The target is a TonB C-terminal domain-containing protein from Burkholderiaceae. The site considered here is a patch of strands and adjoining loops, and the binder is a nanobody of 116 residues. All structures and binding effects described below are predicted by computer, and none has been measured in a laboratory.

Target sequence: MAKGSGKIRARYPTKIMRKLIASTAALTLTLTGCAQPRHPDTRIDCLIQAPAYPLLSREHGETGTAAVKATVDADGRLISVTIAHSSGHTKLDEAALAAMRGSTCKPLYKGGERVPFTFTQPYRFALGEQSPLHPQ

Starting nanobody: QVQLQESGGGLVQAGGSLRLSCVASGRSFSNFFMVWFRQAPGKERKFVAAIFLDYTWYAESVKGRFTISRDNAKNTVHLQMNSLKPEDTAVYYCHSDPSFSDPDYWGKGTQVTVSS

The predicted pose of the binder on its target:
Amino acid sequence: MAKGSGKIRARYPTKIMRKLIASTAALTLTLTGCAQPRHPDTRIDCLIQAPAYPLLSREHGETGTAAVKATVDADGRLISVTIAHSSGHTKLDEAALAAMRGSTCKPLYKGGERVPFTFTQPYRFALGEQSPLHPQ
Amino acid sequence: QVQLQESGGGLVQAGGSLRLSCVASGRSFSNFFMVWFRQAPGKERKFVAAIFLDYTWYAESVKGRFTISRDNAKNTVHLQMNSLKPEDTAVYYCHSDPSFSDPDYWGKGTQVTVSS
Repeated sequence: MAKGSGKIRARYPTKIMRKLIASTAALTLTLTGCAQPRHPDTRIDCLIQAPAYPLLSREHGETGTAAVKATVDADGRLISVTIAHSSGHTKLDEAALAAMRGSTCKPLYKGGERVPFTFTQPYRFALGEQSPLHPQ
Repeated sequence: QVQLQESGGGLVQAGGSLRLSCVASGRSFSNFFMVWFRQAPGKERKFVAAIFLDYTWYAESVKGRFTISRDNAKNTVHLQMNSLKPEDTAVYYCHSDPSFSDPDYWGKGTQVTVSS
């Protein structure tokens, strides 16, 4: 079940916001007398977990990119996580899979319906390629 | 890459039935995530039904009337549409592994017209 928060009124019309002001003066009929807005279309919105670089892979100099395909049900639950393209190293692929399994997604809305979807996430494993940090 | 070809549309009276087919070709077909969408003139595309492994999903407006199924031996997905209504009139599209951000892979579609 997707977390629908009643406090989340972000990109919706301010009519719902003004319920606090009008709730003492406006009858509840205003809410029942208007068609409820269908949920607007959204984009894929997942919090992708970063992979842990396996210690033996680091010690052995293993690098590469694993492309992980995720399938997400209508409630935003990951129901399948597979390697679409191997990094060339089993331990790196396993780390990428574990990272995707720890990720979370919001439900995706199309035409007012929650729909299942897929996406592919690259996980790049490289040694010494961190951005330089300025001394603080 | 998967190439998809829809078929089985046509003109039918309200209350009738149609069976749509979507034949997939290309590399590995096993575990395909397959989706049917429909688009009425001047409207946005809407989700109809999806199938992945043993999972199936349906839009509320078609639940109980439409059934999605898969024949892995023929690389084919079917949409059995029963109790058709004029509101079901649309071009029906089959899509594999939808990102909803990739508009270029919505095949030609197949027209379904439901008369009163």

Residues are numbered sequentially along each chain, rather than by an antibody convention. The target's strands contribute Lys69, Thr71, Ile79, Ser80, Phe117 and Thr118 to the site, and its loops add Asp73, Leu108, Lys110, Glu113, Val115 and Pro116, among others. The nanobody meets them with its three variable loops, CDR1 to CDR3, and part of its framework. Each candidate makes one swap in the current lead, the best design so far, and is judged against it. At first, the starting nanobody holds that place.

The first candidate, Pro98→Gln in CDR3, is a predicted loss. The proline's backbone forms a hydrogen bond with the backbone of target Thr118, whereas the glutamine version finds no reliable placement on the target. Glutamine can make the same backbone bond in principle, so the loop's shape may be what suffers.

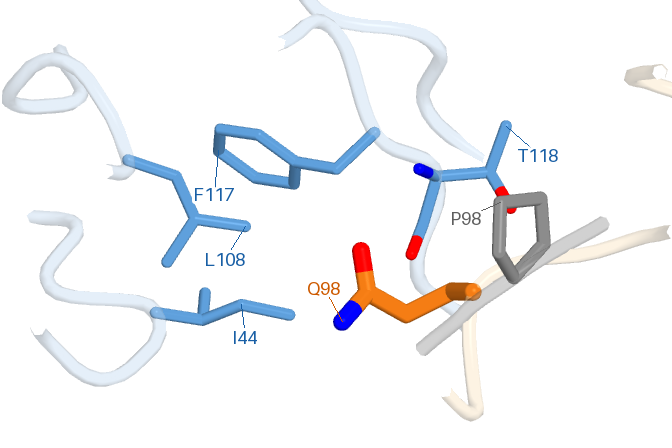
Pro98→Gln near target Ile44, Leu108, Phe117 and Thr118, with the old side chain gray, the new one orange and target residues blue. Only one of the repeated predictions is pictured each time, with dashes for its possible hydrogen bonds; a bond that most other predictions lack is treated as absent in the text.

Next door, Asp97→Ser gives a poorer predicted binder. Aspartate forms a salt bridge, a pairing of opposite charges, with target Lys69. Neutral serine cannot supply that charge, which may be why the complex can no longer be modelled with confidence.

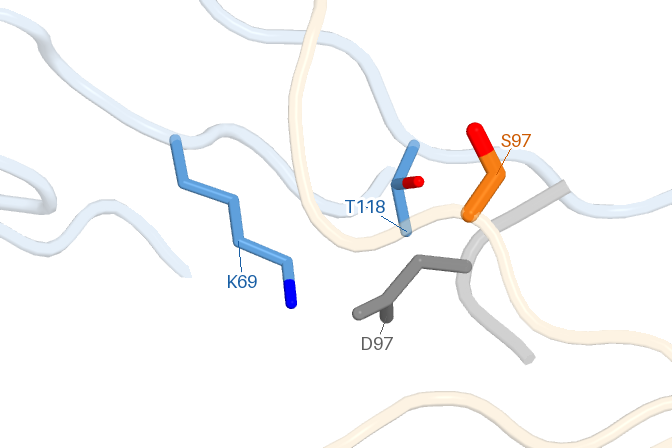
Asp97→Ser, overlaid on the earlier pose, with target Lys69 and Thr118.

Pro98→Gly also brings a predicted loss. The backbone link to target Thr118 gives way to an uncertain binding position. Proline restricts a backbone and glycine frees it, so CDR3 may become too flexible.

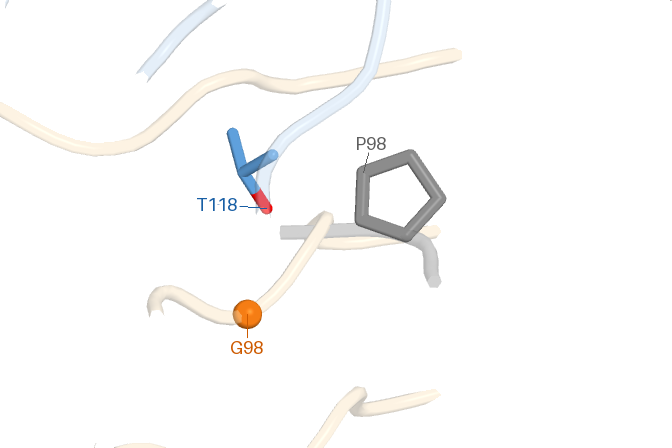
Pro98→Gly, overlaid on the earlier pose, with target Thr118.

In CDR2, Ala59→Lys is a predicted loss. Alanine rests against target Glu113, and the lysine candidate has no dependable pose. A positive charge near a glutamate looks attractive, but a long side chain may not fit where a methyl group sits.

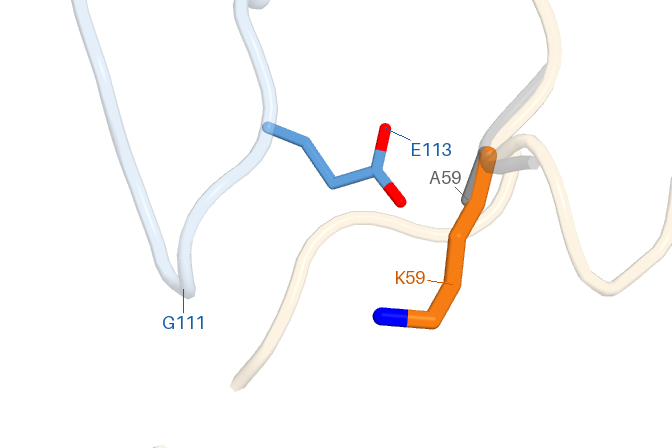
Ala59→Lys, overlaid on the earlier pose, with target Gly111 and Glu113.

With Pro98→Val, predicted binding is about the same. The nanobody shifts on the target, and valine keeps no lasting contact in place of the bond to Thr118. Its branched side chain also restricts the backbone, which might explain why it is tolerated. A tie leaves the current lead in place.

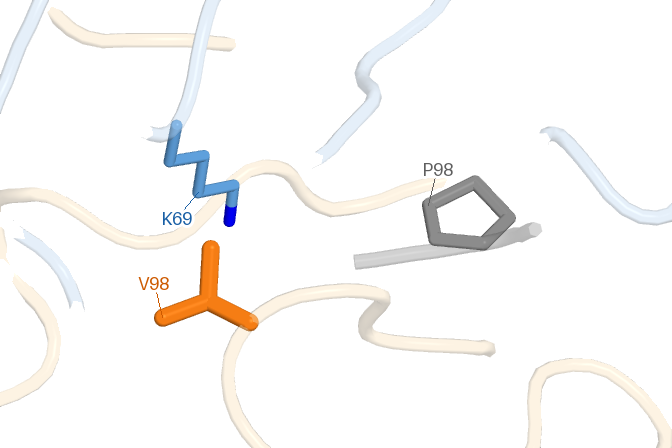
Pro98→Val near target Lys69, with the old binder overlaid on the new pose.

The candidate carrying Tyr55→Arg in CDR2 is a poorer predicted binder. Tyrosine lays its ring against target Ile79, while arginine leaves the docking uncertain. A flexible, charged side chain is probably a worse partner for this nonpolar residue.

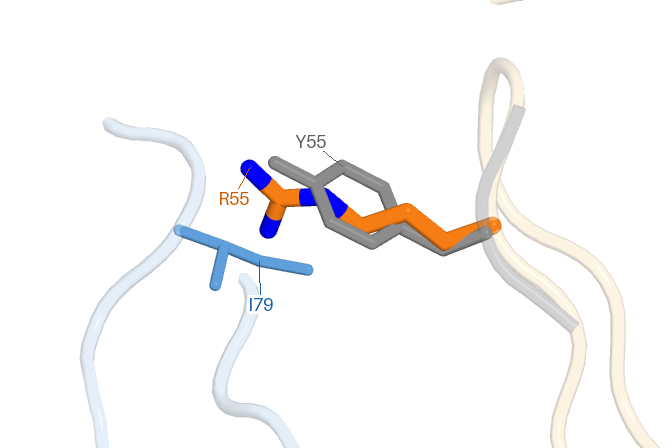
Tyr55→Arg, overlaid on the earlier pose, with target Ile79.

Phe52→Gln, in the same loop, leads to a predicted loss. Phenylalanine covers target Thr71, Ile79 and Ser80, and no convincing pose emerges without it. Although two of those neighbours are polar, the spot seems to suit a broad ring better than an amide.

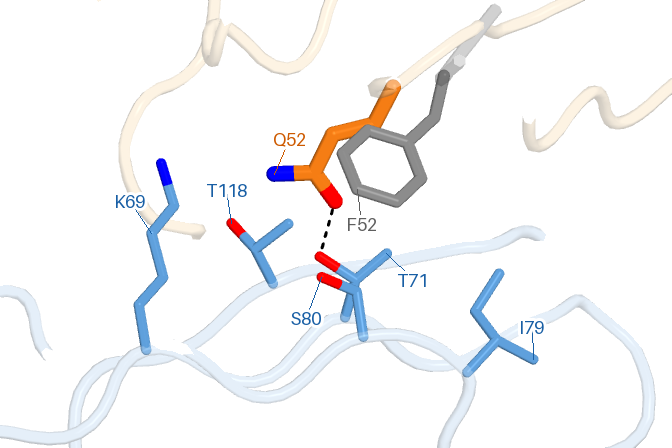
Phe52→Gln with target Lys69, Thr71, Ile79, Ser80 and Thr118.

Trp57→Asp makes a poorer predicted binder too. This CDR2 tryptophan spans target Asp73, Ile79 and Pro116, whereas the aspartate candidate cannot be placed confidently. The swap removes a large packing surface and would put a negative charge near Asp73, and either could be responsible.

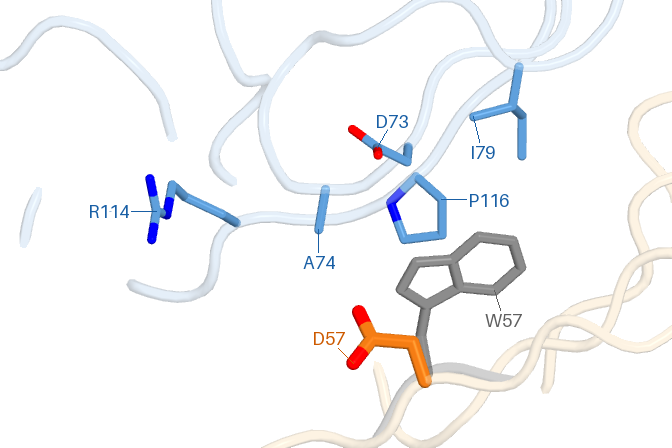
Trp57→Asp, overlaid on the earlier pose, with target Asp73, Ala74, Ile79, Arg114 and Pro116.

In CDR1, Phe33→Leu produces a large predicted gain. Leucine touches the same target residues as phenylalanine: Pro116, Phe117 and Thr118. Elsewhere, binder Asn31 gains a backbone hydrogen bond to target Lys69, while binder Asp97 loses its salt bridge and binder Phe100 loses contact with target Lys110 and Val115. These mixed changes do not explain so large a gain, though a smaller nonpolar side chain may let the surfaces sit together more comfortably. The Leu33 candidate becomes the current lead.

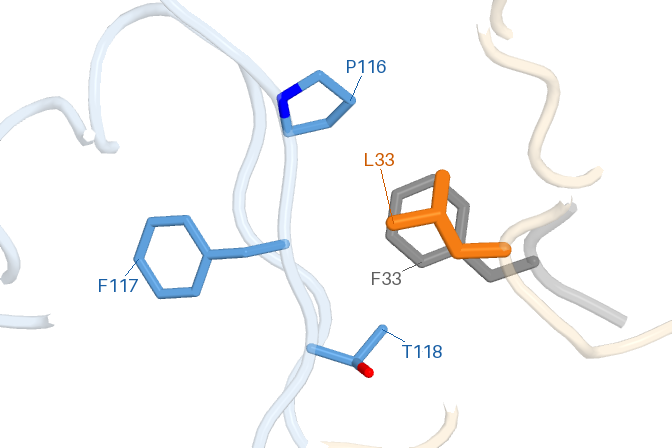
Phe33→Leu with target Pro116, Phe117 and Thr118.

Ser99→Ile in CDR3 causes a large predicted loss. Serine only grazes target Thr118 and Thr120. Isoleucine instead lies against target Ala84, and the bond from binder Asn31 to Lys69 disappears. The extra bulk may disturb how the loop sits, at a cost that the new contact does not repay.

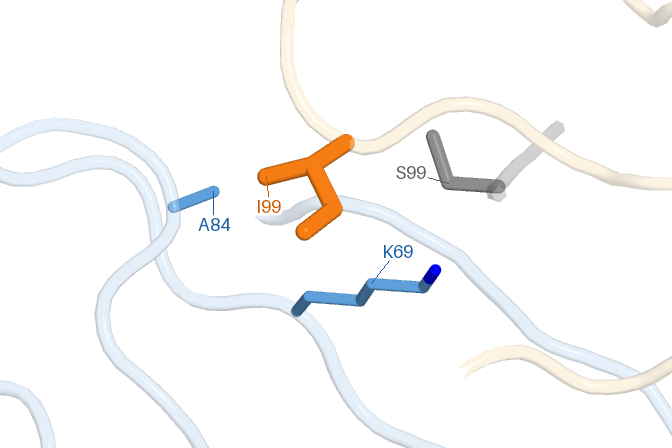
Ser99→Ile near target Lys69 and Ala84, with the old binder overlaid on the new pose.

One position along, Phe100→Tyr yields a better predicted binder. In the current lead, phenylalanine touches target Ile44 and Phe117. Tyrosine nestles against target Leu108, Lys110, Val115 and Phe117 and forms a hydrogen bond to the backbone of Pro116. The binder's Asp97 salt bridge and Pro98 backbone bond also appear again, although its Ala59 leaves target Glu113. Tyrosine keeps the ring and adds a hydroxyl, which plausibly fixes the loop in place. The current lead now carries Leu33 and Tyr100.

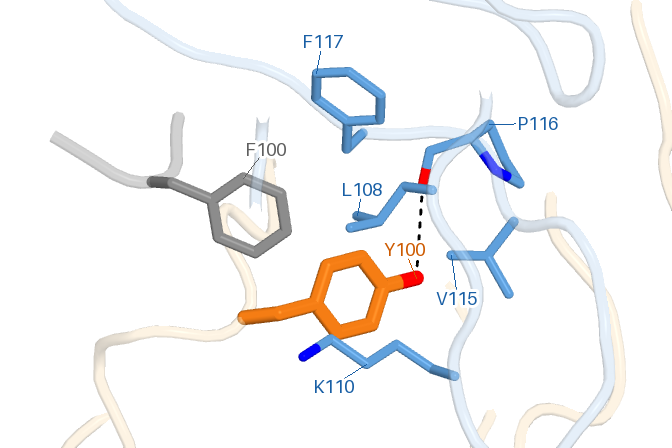
Phe100→Tyr with target Leu108, Lys110, Val115, Pro116 and Phe117, the old binder overlaid on the new pose.

Asp102→Leu leaves predicted binding essentially unchanged. Neither side chain at this CDR3 position makes steady contact with the target, so the added nonpolar surface apparently has nothing to cover. The swap is not kept.

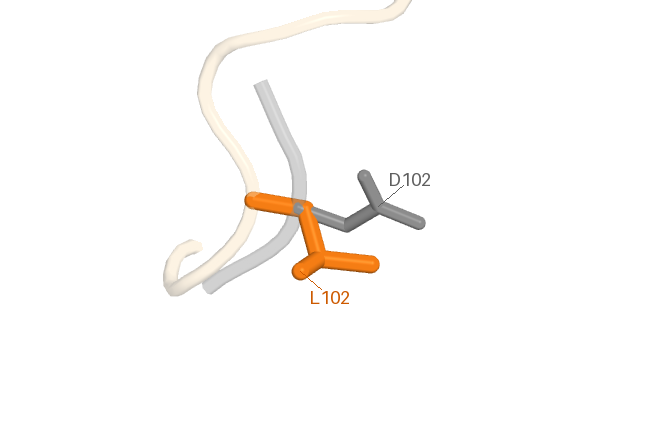
Asp102→Leu, with no target residue close enough to draw.

For Asp97→Thr, the result is a large predicted loss. Aspartate pairs with target Lys69 and meets Thr118 through both packing and a backbone hydrogen bond. Threonine retains only the packing. The nanobody shifts, and binder Glu60, Pro98 and Tyr100 lose their links to target Glu113, Thr118 and Leu108, respectively. Together with the serine result, this suggests that a hydroxyl cannot stand in for the negative charge.

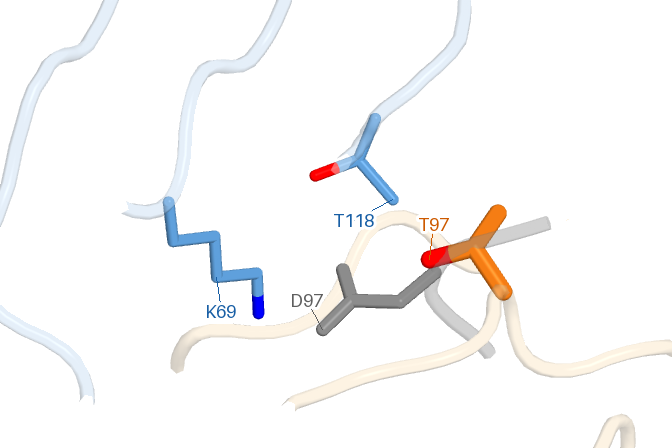
Asp97→Thr with target Lys69 and Thr118.

Pro103→Asp, further along CDR3, is a predicted gain. Neither residue holds a steady contact with the target, so the contacts offer no explanation. An effect on loop shape or overall charge is possible. Asp103 joins Leu33 and Tyr100 in the current lead.

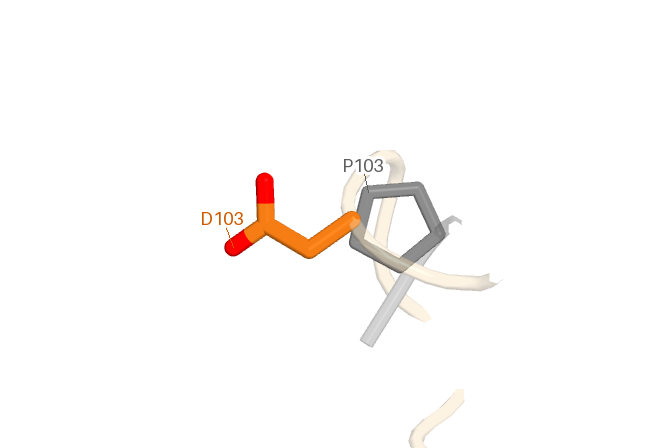
Pro103→Asp, with no target residue close enough to draw.

The reversal Tyr100→Phe gives a poorer predicted binder. The ring still touches target Leu108, Lys110, Val115 and Phe117, but the hydrogen bond to the Pro116 backbone is gone. Because the packing partners stay the same, this comparison is good evidence that the hydroxyl itself contributes.

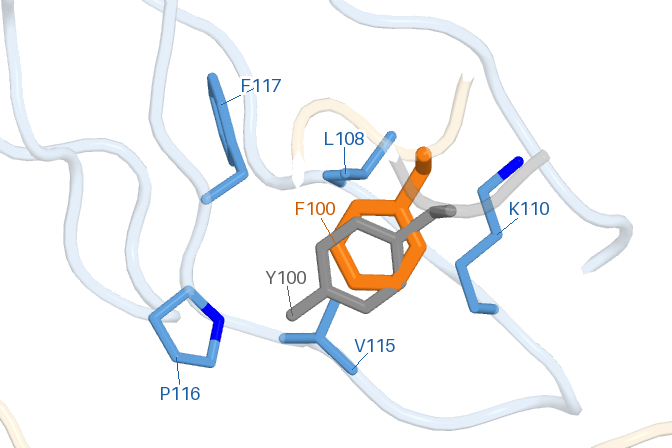
Tyr100→Phe with target Leu108, Lys110, Val115, Pro116 and Phe117.

With Pro98→Asp comes a large predicted loss. Proline has no steady target contact in the current lead, nor does aspartate make one, yet the pose moves. Binder Asp97 loses target Lys69 and Thr118, and binder Tyr100 loses Leu108. New contacts, from binder Ser99 to target Phe119 and from Tyr100 to target Ala67 and Thr120, do not compensate. Position 98 probably matters by arranging its neighbours, a job that only proline and valine seem to manage among the residues tried.

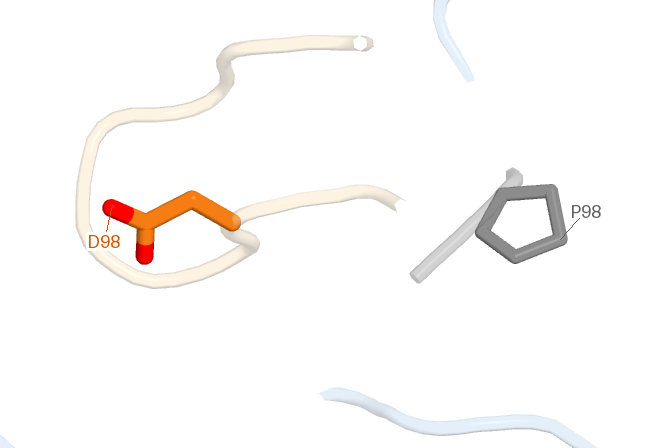
Pro98→Asp, with the old binder overlaid on the new pose and no target residue close enough to draw.

Tried on the current lead, which now has Tyr100 and Asp103, Ser99→Ile is again a large predicted loss. Serine has no lasting target contact here, and isoleucine merely brushes target Ile44 and Thr118 as the nanobody shifts. The same outcome in two backgrounds suggests that the loop accommodates this bulky, nonpolar residue badly.

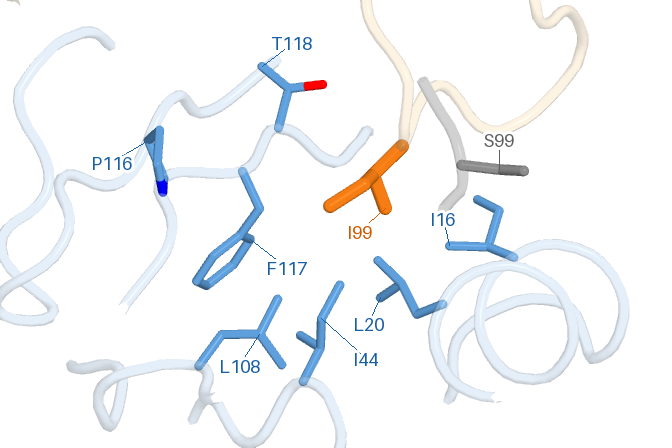
Ser99→Ile near target residues including Ile44, Phe117 and Thr118, with the old binder overlaid on the new pose.

Met34→Thr in CDR1 makes no appreciable difference to predicted binding. Although it adjoins Leu33, this position has no steady contact with the target before or after the swap. The current lead keeps methionine.

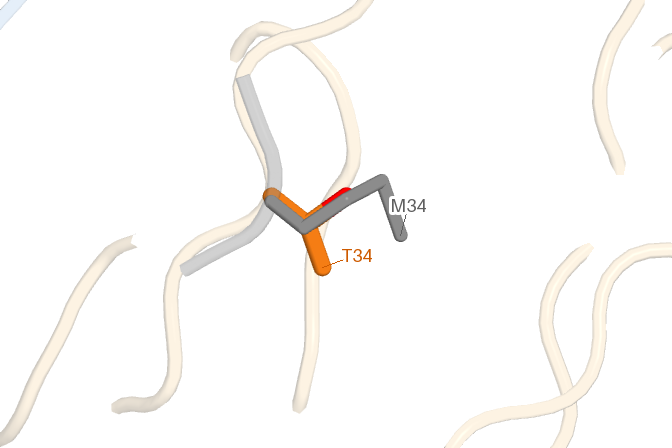
Met34→Thr, with no target residue close enough to draw.

The best design overall combines Phe33→Leu, Phe100→Tyr and Pro103→Asp. It is a far better predicted binder than the starting nanobody, and its interface is modelled with confidence.

Final nanobody: QVQLQESGGGLVQAGGSLRLSCVASGRSFSNFLMVWFRQAPGKERKFVAAIFLDYTWYAESVKGRFTISRDNAKNTVHLQMNSLKPEDTAVYYCHSDPSYSDDDYWGKGTQVTVSS

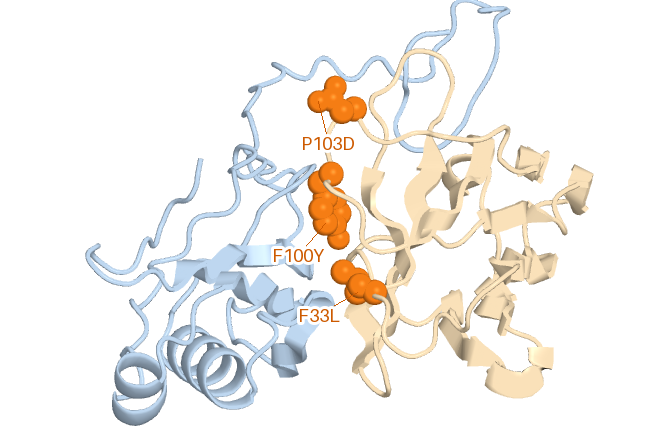
The whole final complex, with the target pale blue, the binder pale orange and the changed side chains at 33, 100 and 103 as orange spheres.

For this target, the predictions favor a binder that packs closely around the stretch from Val115 to Thr118. Leucine serves better than phenylalanine at binder position 33, and tyrosine at 100 combines ring packing with a hydrogen bond to the target's Pro116 backbone. Binder Phe47, Ala50 and Glu60 also contact the site, though their importance is untested. Around target Ile79, the predictions favor the aromatic rings of binder Phe52, Tyr55 and Trp57, with a small Ala59 beside target Glu113. They also favor a negative charge at binder position 97, facing target Lys69, and a CDR3 that keeps Pro98 and Ser99. Aspartate is preferred to proline at 103 for reasons that remain unclear, while the swaps tried at 34 and 102 matter little.

The changes to avoid, by these predictions, are polar or charged replacements for the CDR2 rings, lysine at 59, serine or threonine at 97, glutamine, glycine or aspartate at 98, and isoleucine at 99.